Researcher: This site on a pyridoxamine 5'-phosphate oxidase family protein from a Geodermatophilaceae bacterium mixes oily side chains, charges and backbone polar groups. How does a minibinder cover such a surface and repay the cost of displacing water?

The target sequence: MEPVADRPFMPGYGVPAEGGDLLPFSYAEQRLTEAVNYWLSTVAPDGAPHLMPVWAVWLDGTAQFSTGSESRKTKNLRAEPRCTIAPQCSNDAELVVVEGHARQVRASGLPAFAAAVEAKYSFDMSGMLDQPVFAVVPGKIIALDETFSAHATRWTFPGRSRS

The starting binder: MKTDEELLKEIEEHLAYNLQGFNQQFGPEDYDPDDYTPEEVIEIVAKAFEKFSKSAEKSLEKKFGQ

A model of the two together, with the target as the first chain:
């Protein structure tokens, strides 16, 4: 349940091998919660990268968003659920990247998603829940702050790999 | 207490913000022209926008109607 925190593998970038200066997981969660815009990267059927902005909410340890059922984001995720999502942080020097896989949120989870969107964006999502909602389930999260390498932290989520 | 001008500016900003979100989530730029004609994309987006419009009205009323 709790992610395992350590250093990202970034040889040559001055990341300390060990140290007590790892970022707390709340650093990542705050930025994943507070960002307005997120960048979502998906894989097209021919392997091409696709990058689009989305609105998202951080809910139940996942980044959740809605998009059109026939959109390229949806088609890509249905064919290849592995993806990345990153909040556009208000401070340029603060970086958070989520690597994981998308799953479609089931009907029982849609009220919580709609409530979170309304709380965050002041937008009543209830009339648009016929569109798919995806949850990006993290396998790994990496964060940097203004020190770049000194505090670089990776969180690994055991048992969340897509099978 | 807000002036009428301040209130109208806040309403304008809220609508612009909602339209940006709609375009990012449901807008035409995310439809592949190899898969869809412009007419097909117009129909898909217009249906989504009709629902968005009802949601935006509710959101305006909740945020500014009191």
């Amino acid at each position: 349940m709790e992610p395992v925190a350590d250093r990202p593998f970034m040889p040559g970038y001055g990341v300390p091998a060990e140290g007590g200066d790892l970022l707390p997981f709340s650093y990542a969660e705050q930025r994943l919660t507070e960002a307005v815009n997120y960048w979502l990267s998906t894989v097209a059927p021919d392997g091409a990268p696709h990058l689009m902005p989305v609105w998202a909410v951080w809910l139940d340890g996942t980044a959740q968003f809605s998009t059109g059922s026939e959109s390229r984001k949806t088609k890509n995720l249905r064919a290849e659920p592995r993806c990345t999502i990153a909040p556009q942080c208000s401070n340029d020097a603060e970086l958070v990247v989520v690597e994981g896989h998308a799953r479609q949120v089931r009907a029982s989870g849609l009220p919580a998603f709609a409530a979170a969107v309304e709380a965050k964006y002041s937008f009543d999502m209830s009339g648009m829940l016929d569109q798919p909602v995806f949850a990006v389930v993290p396998g790994k999260i990496i964060a940097l702050d203004e020190t770049f390498s000194a505090h670089a932290t990776r969180w690994t989520f055991p048992g969340r790999s897509r099978s | 207490m807000k002036t009428d001008e301040e209130l109208l500016k806040e309403i304008e900003e809220h609508l612009a913000y909602n339209l940006q979100g709609f375009n990012q989530q449901f807008g035409p730029e995310d439809y592949d022209p190899d898969d869809y004609t412009p007419e097909e994309v117009i129909e898909i987006v217009a249906k989504a926008f009709e629902k968005f419009s009802k949601s935006a009205e509710k959101s305006l009323e909740k945020k500014f109607g009191q």

Modeller: Every structure and effect on binding here is computed, not measured. Each variant is compared with the reference, the best design so far. Edited residues are the binder's, and their partners are the target's.

Researcher: The start has no reliable pose, so no contacts can be assigned. What does Lys51→Glu do in helix 2?

Modeller: It ranks lower. The charge reversal leaves the pose uncertain, so contacts cannot explain why.

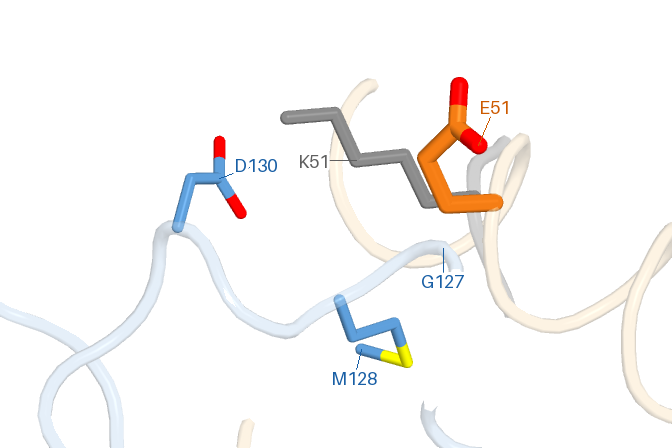
Lys51→Glu near target Met128 and Asp130, with the old side chain gray, the new orange and target residues blue. Here and below, any dashes link polar atoms that lie close in one sampled model; the description keeps to bonds found in a majority of the models.

Researcher: And Phe52→Met, next door?

Modeller: It is inferior by the score. Swapping the ring for a flexible chain still gives no dependable pose to interpret.

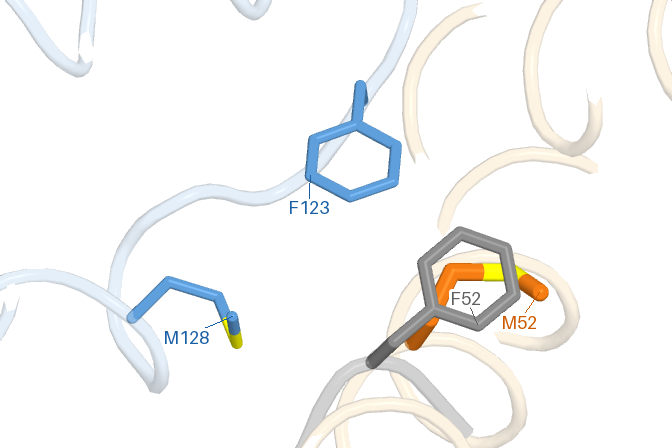
Phe52→Met with target Phe123 and Met128.

Researcher: What about Asn18→Leu, in helix 1?

Modeller: It ranks far higher and becomes the reference. A confident pose appears, with Leu18 against Trp55 and Phe123. Those aromatic rings probably suit a hydrocarbon better than an amide that must shed water.

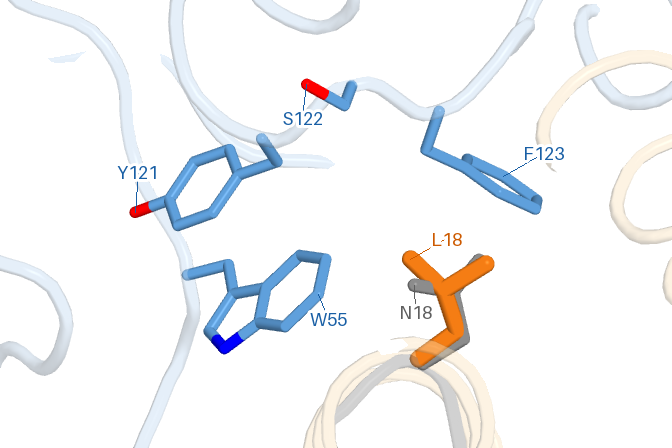
Asn18→Leu with target Trp55 and Phe123.

Researcher: Gln25, in helix 1, touches Val54 and Trp55 and hydrogen-bonds with Trp55, Ser66 and Thr67. Asp30, in the loop, contacts Met52, Ser71 and Arg72 and forms a salt bridge with Lys73. How does Gln25→Asn/Asp30→Lys fare?

Modeller: About level, so the reference stays. Asn25 keeps the hydrogen bonds, while Lys30 puts a positive charge beside Lys73. The separate effects cannot be read from this pair alone.

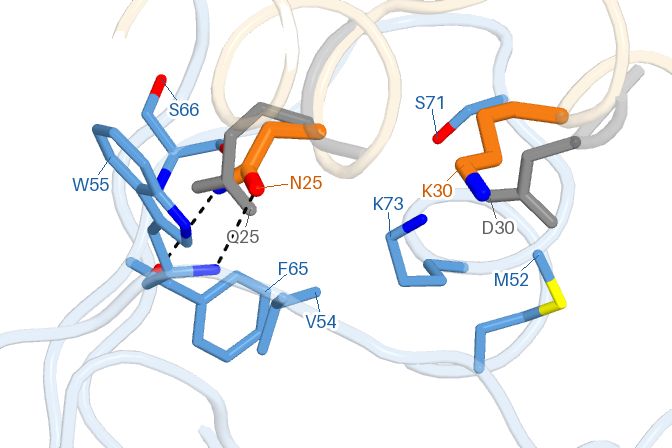
Gln25→Asn/Asp30→Lys with target Val54, Trp55, Ser66 and Lys73.

Researcher: Ser59, in helix 2, rests on Phe123 and hydrogen-bonds to the Asp124 backbone. Ser59→Met?

Modeller: It is predicted to bind far more weakly, and the pose becomes uncertain. Methionine lacks the hydroxyl and may be too long for this spot.

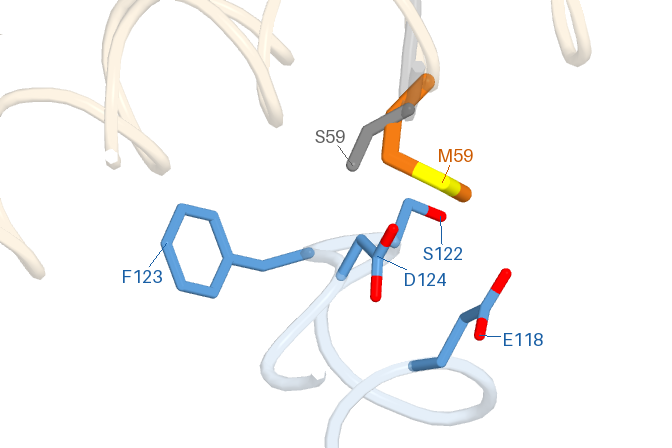
Ser59→Met with target Phe123 and Asp124.

Researcher: In the same helix, Ala48 grazes Met128 and Gln131, Phe52 lies against Phe123 and Met128, and Lys63 brushes Ser122. Ala48→Gly/Phe52→Leu/Lys63→Arg?

Modeller: Far inferior by the score, with no trustworthy pose. Losing the ring could loosen packing, and glycine could destabilize the helix, but no edit is isolated.

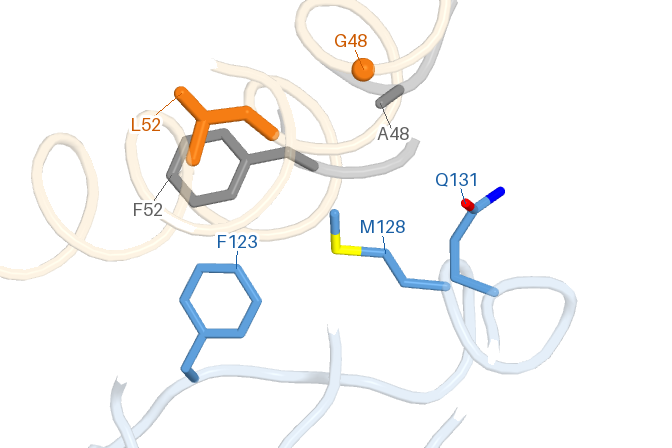
Ala48→Gly/Phe52→Leu with target Phe123, Met128 and Gln131.

Researcher: What of Gln25→Asn alone, at that cluster of hydrogen bonds?

Modeller: It ranks higher and is carried forward. The partners are unchanged, so contacts don't explain the gain, though a shorter amide may lose less freedom on binding. This suggests that Asp30→Lys cancels the benefit in the earlier pair.

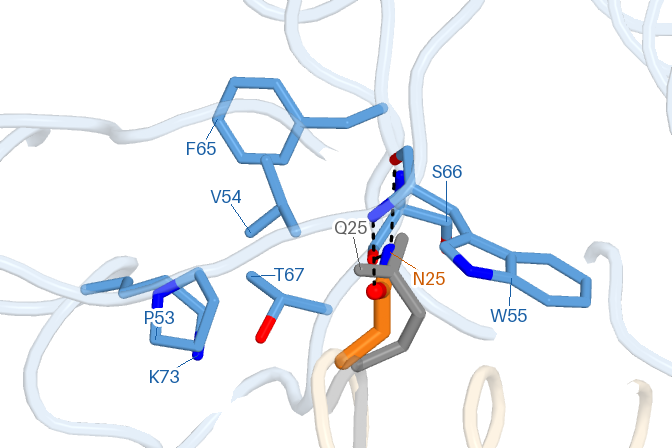
Gln25→Asn with target Trp55, Ser66 and Thr67.

Researcher: Phe26, in helix 1, sits among Ser66, Thr67, Met125, Met128 and Gln131. Phe26→Tyr?

Modeller: The rank is essentially unchanged, and phenylalanine stays. Tyrosine adds a hydrogen bond to Ser66 but loses Met125, perhaps an even trade.

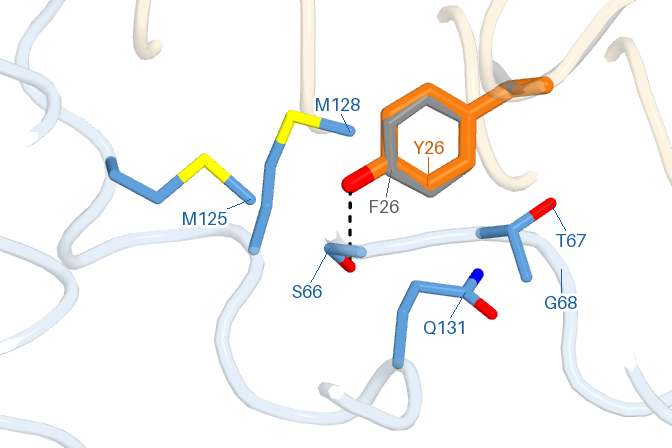
Phe26→Tyr with target Ser66, Met125 and Met128.

Researcher: Along helix 1, His14 hydrogen-bonds to the Ser122 backbone, Tyr17 meets Val36, Trp55 and Tyr121, and Leu18 touches Trp55 and Phe123. His14→Tyr/Tyr17→Phe/Leu18→Ala?

Modeller: This is predicted to bind more weakly. Both new rings keep the old partners, but Ala18 no longer reaches Trp55, and binder Phe26 loses Met125. Thinner packing is a plausible, unproven cause.

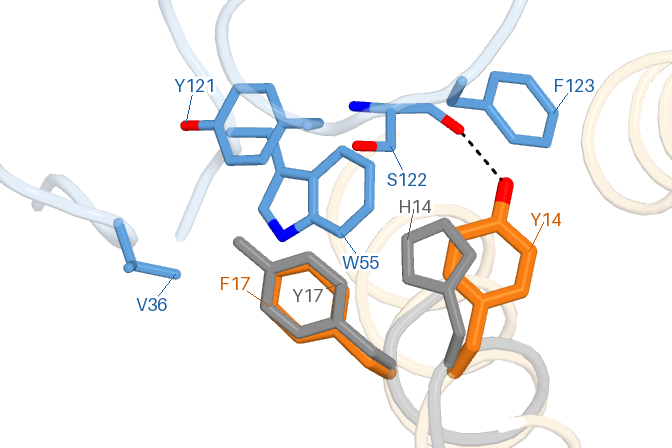
His14→Tyr/Tyr17→Phe with target Val36, Trp55, Tyr121 and Ser122.

Researcher: Asp35, in the loop, forms salt bridges with Arg72 and Lys75. Asp35→Phe?

Modeller: It ranks far lower. The ring touches both residues but cannot balance their charges, which likely accounts for the drop. Helix 1 contacts also rearrange.

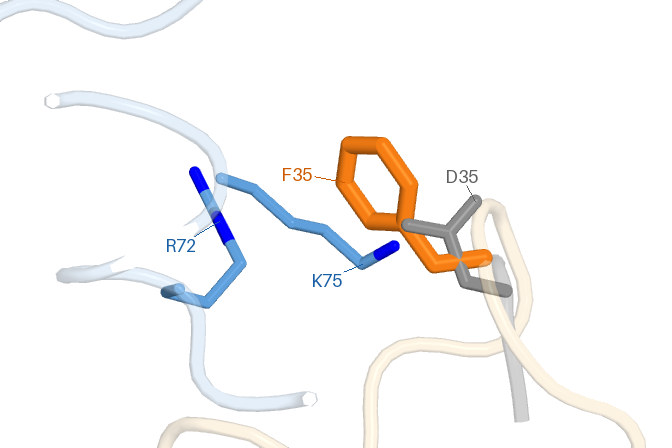
Asp35→Phe with target Arg72 and Lys75.

Researcher: Tyr17 has its three nonpolar contacts, Phe22 touches Met128, and Ala56 only skims Phe123. Tyr17→His/Phe22→Arg/Ala56→Leu?

Modeller: Much inferior by the score. His17 keeps only Trp55, Arg22 finds no stable partner, and Leu56 adds no contact. Replacing two large rings with more polar groups probably costs hydrophobic burial, though the blame cannot be divided.

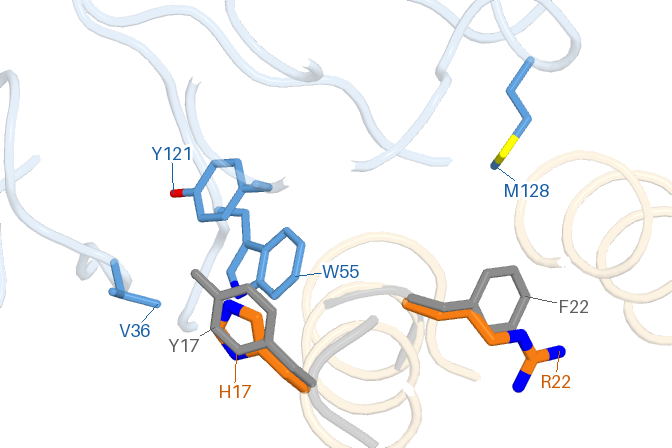
Tyr17→His/Phe22→Arg with target Val36, Trp55, Tyr121 and Met128.

Researcher: With Tyr17 on that same patch and Ala48 just reaching Met128 and Gln131, what does Tyr17→Phe/Ala48→Ile do?

Modeller: It is predicted to bind more tightly, and both edits enter the reference. Phe17 keeps all of tyrosine's partners, so the hydroxyl seems dispensable. Ile48 settles against Gln131, although binder Phe22 loses Met128. Either edit could supply the gain.

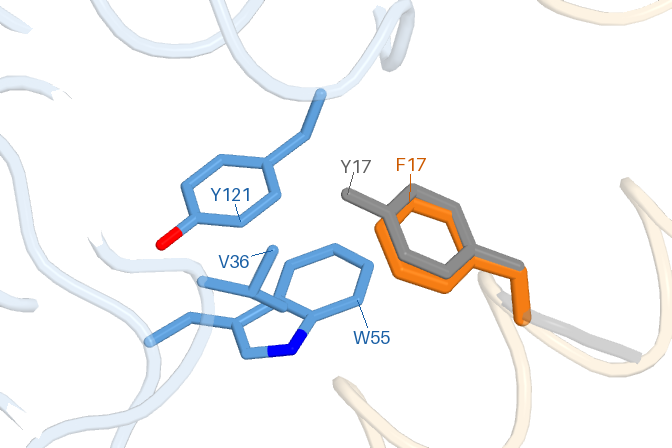
Tyr17→Phe with target Val36, Trp55 and Tyr121.

Researcher: Leu18 still lies against Trp55 and Phe123. Leu18→Ile?

Modeller: It ranks about the same, so leucine stays. Isoleucine reaches both rings, suggesting that nonpolar bulk matters more here than branching.

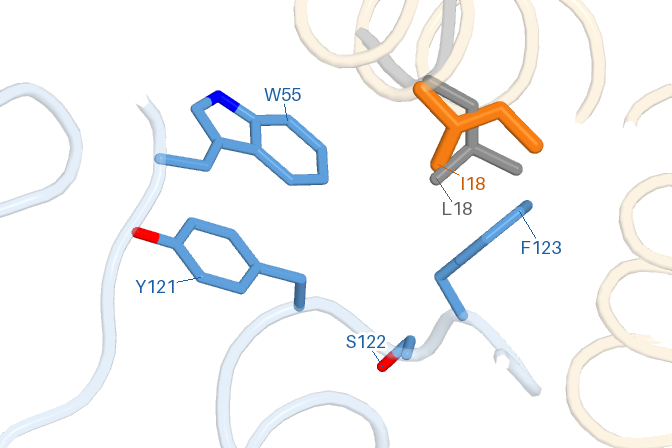
Leu18→Ile with target Trp55 and Phe123.

Researcher: Asp35 now pairs with Lys75 only. Asp35→Tyr?

Modeller: Predicted binding is far weaker. Tyrosine scarcely reaches Lys75, the pose shifts, and binder His14 leaves Ser122. Both aromatic replacements point to a need for the negative charge.

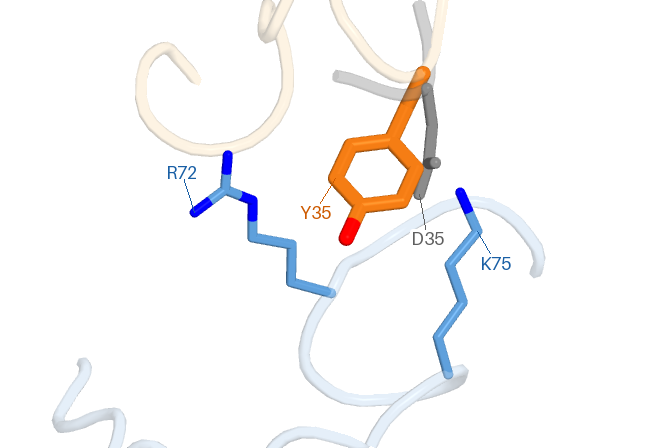
Asp35→Tyr with target Arg72 and Lys75.

Researcher: Leu18 has its two aromatic partners, Lys58 grazes Asp124, and Ser59 holds Phe123 and the Asp124 backbone. Leu18→Phe/Lys58→Leu/Ser59→Leu?

Modeller: This ranks much lower. Phe18 trades Trp55 for Ser122, neither new leucine makes steady contact, and binder His14 loses Ser122. The result fits a need for serine at 59, as Ser59→Met suggests, but the other edits may contribute.

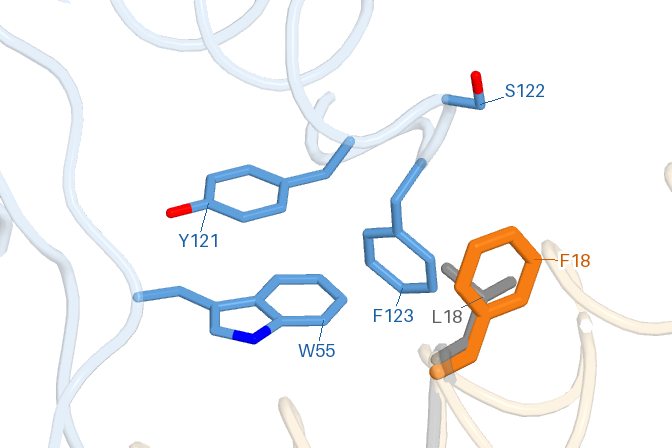
Leu18→Phe with target Trp55, Ser122 and Phe123.

Researcher: Asp32, in the loop, forms a salt bridge with Arg72, and Ile48 leans on Gln131. Asp32→Val/Ile48→Asn?

Modeller: It is far inferior by the score. Val32 has no lasting contact, while Asn48 hydrogen-bonds to Gln131. That bond apparently cannot make up for the lost charge pair, the lost packing, or both.

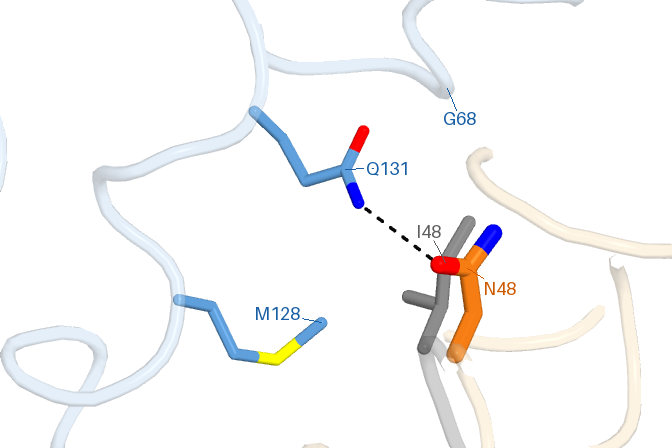
Ile48→Asn with target Met128 and Gln131.

Researcher: Ser55, in helix 2, touches Phe123 and hydrogen-bonds to the Asp124 backbone. Ser55→Asp?

Modeller: It ties, roughly, and serine stays. Aspartate contacts more of that target loop and bonds to the Gly127 and Met128 backbone instead. The cost of burying a charge may offset those contacts.

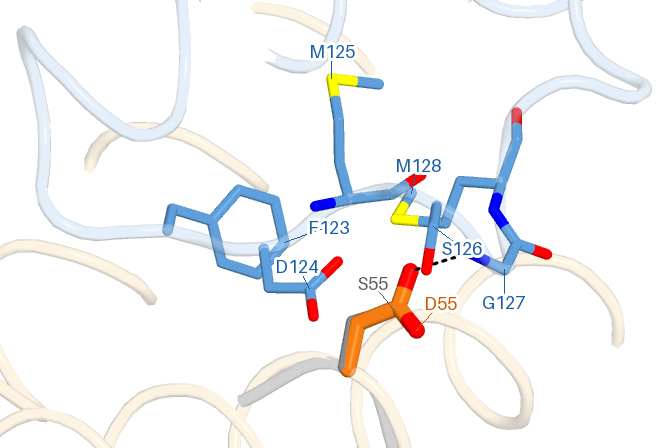
Ser55→Asp with target Phe123, Asp124, Gly127 and Met128.

Researcher: Tyr31, in the loop, lies on Glu70 and Ser71. Tyr31→Leu?

Modeller: The score hardly moves, and tyrosine is retained. Leucine keeps only Glu70, but binder Tyr36 and Ile44 now also pack there, perhaps compensating.

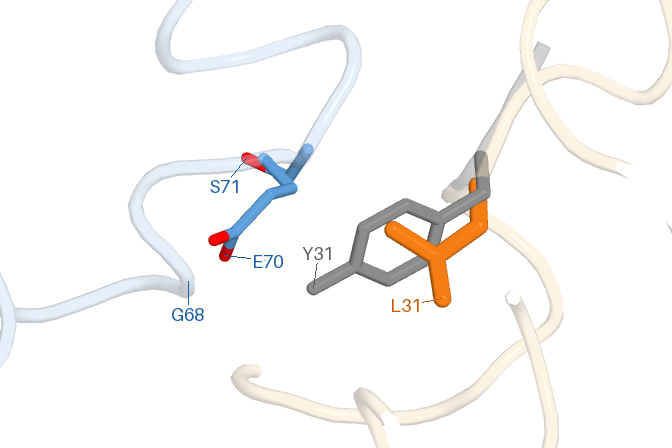
Tyr31→Leu with target Glu70 and Ser71.

Researcher: Leu18 touches Trp55 and Phe123, Gln24 hydrogen-bonds to Asn37 and meets Pro53, and Glu29 has no regular partner. Leu18→Met/Gln24→Phe/Glu29→Ala?

Modeller: It is superior by the score, and all three edits are kept. Met18 touches only Phe123, so its reaching Trp55 appears unnecessary. Phe24 covers Asn37 and Pro53, its backbone hydrogen-bonding to Lys73, while Ala29 stays out of contact. A ring against proline is plausibly favorable, but the credit belongs to the set.

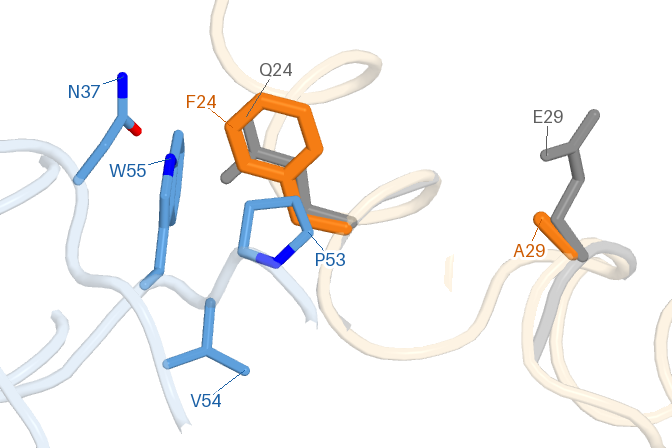
Gln24→Phe/Glu29→Ala with target Asn37 and Pro53.

Researcher: Which design is best overall?

Modeller: That one, which ranks far above the start and has a confidently predicted interface. It carries Tyr17→Phe/Asn18→Met/Gln24→Phe/Gln25→Asn/Glu29→Ala/Ala48→Ile.

Its sequence: MKTDEELLKEIEEHLAFMLQGFNFNFGPADYDPDDYTPEEVIEIVAKIFEKFSKSAEKSLEKKFGQ

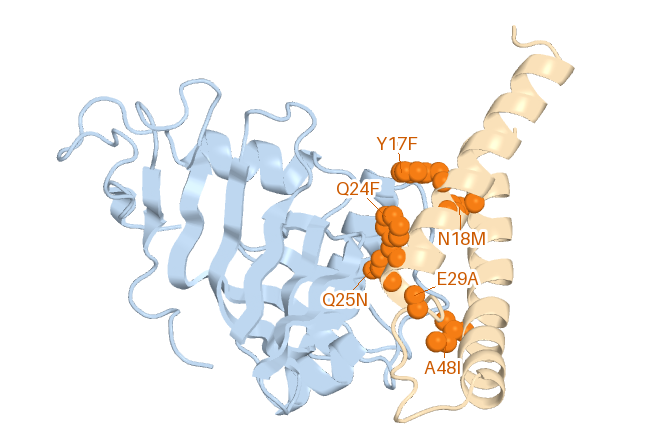
The final complex, target pale blue and binder pale orange, with side chains that differ from the start as orange spheres.

Researcher: So what does this target want from a binder?

Modeller: The predictions favor nonpolar packing flanked by well-placed polar groups. Binder position 18 suits a medium hydrophobic side chain against target Phe123. Aromatic rings at 17, 26 and 52 cover the target's Trp55, Phe123 and Met128 region. Phe24 and Ile48 add packing, though each is supported only in combination.

Binder position 25 favors the short amide of asparagine, bonded to target backbone, and 59 favors serine against the Asp124 backbone. Aspartates at binder 30, 32 and 35 meet target Lys73, Arg72 and Lys75 respectively, with the clearest evidence at 35. In the final model, binder Lys51 also pairs with target Asp130, and binder Lys62 with Glu118 and Asp124.

The predictions argue against neutralizing or reversing the binder's acidic loop, putting bulk at 59, or trading its rings for more polar groups. Extra hydrogen bonds alone, as with Tyr26 or Asp55, bring no predicted gain.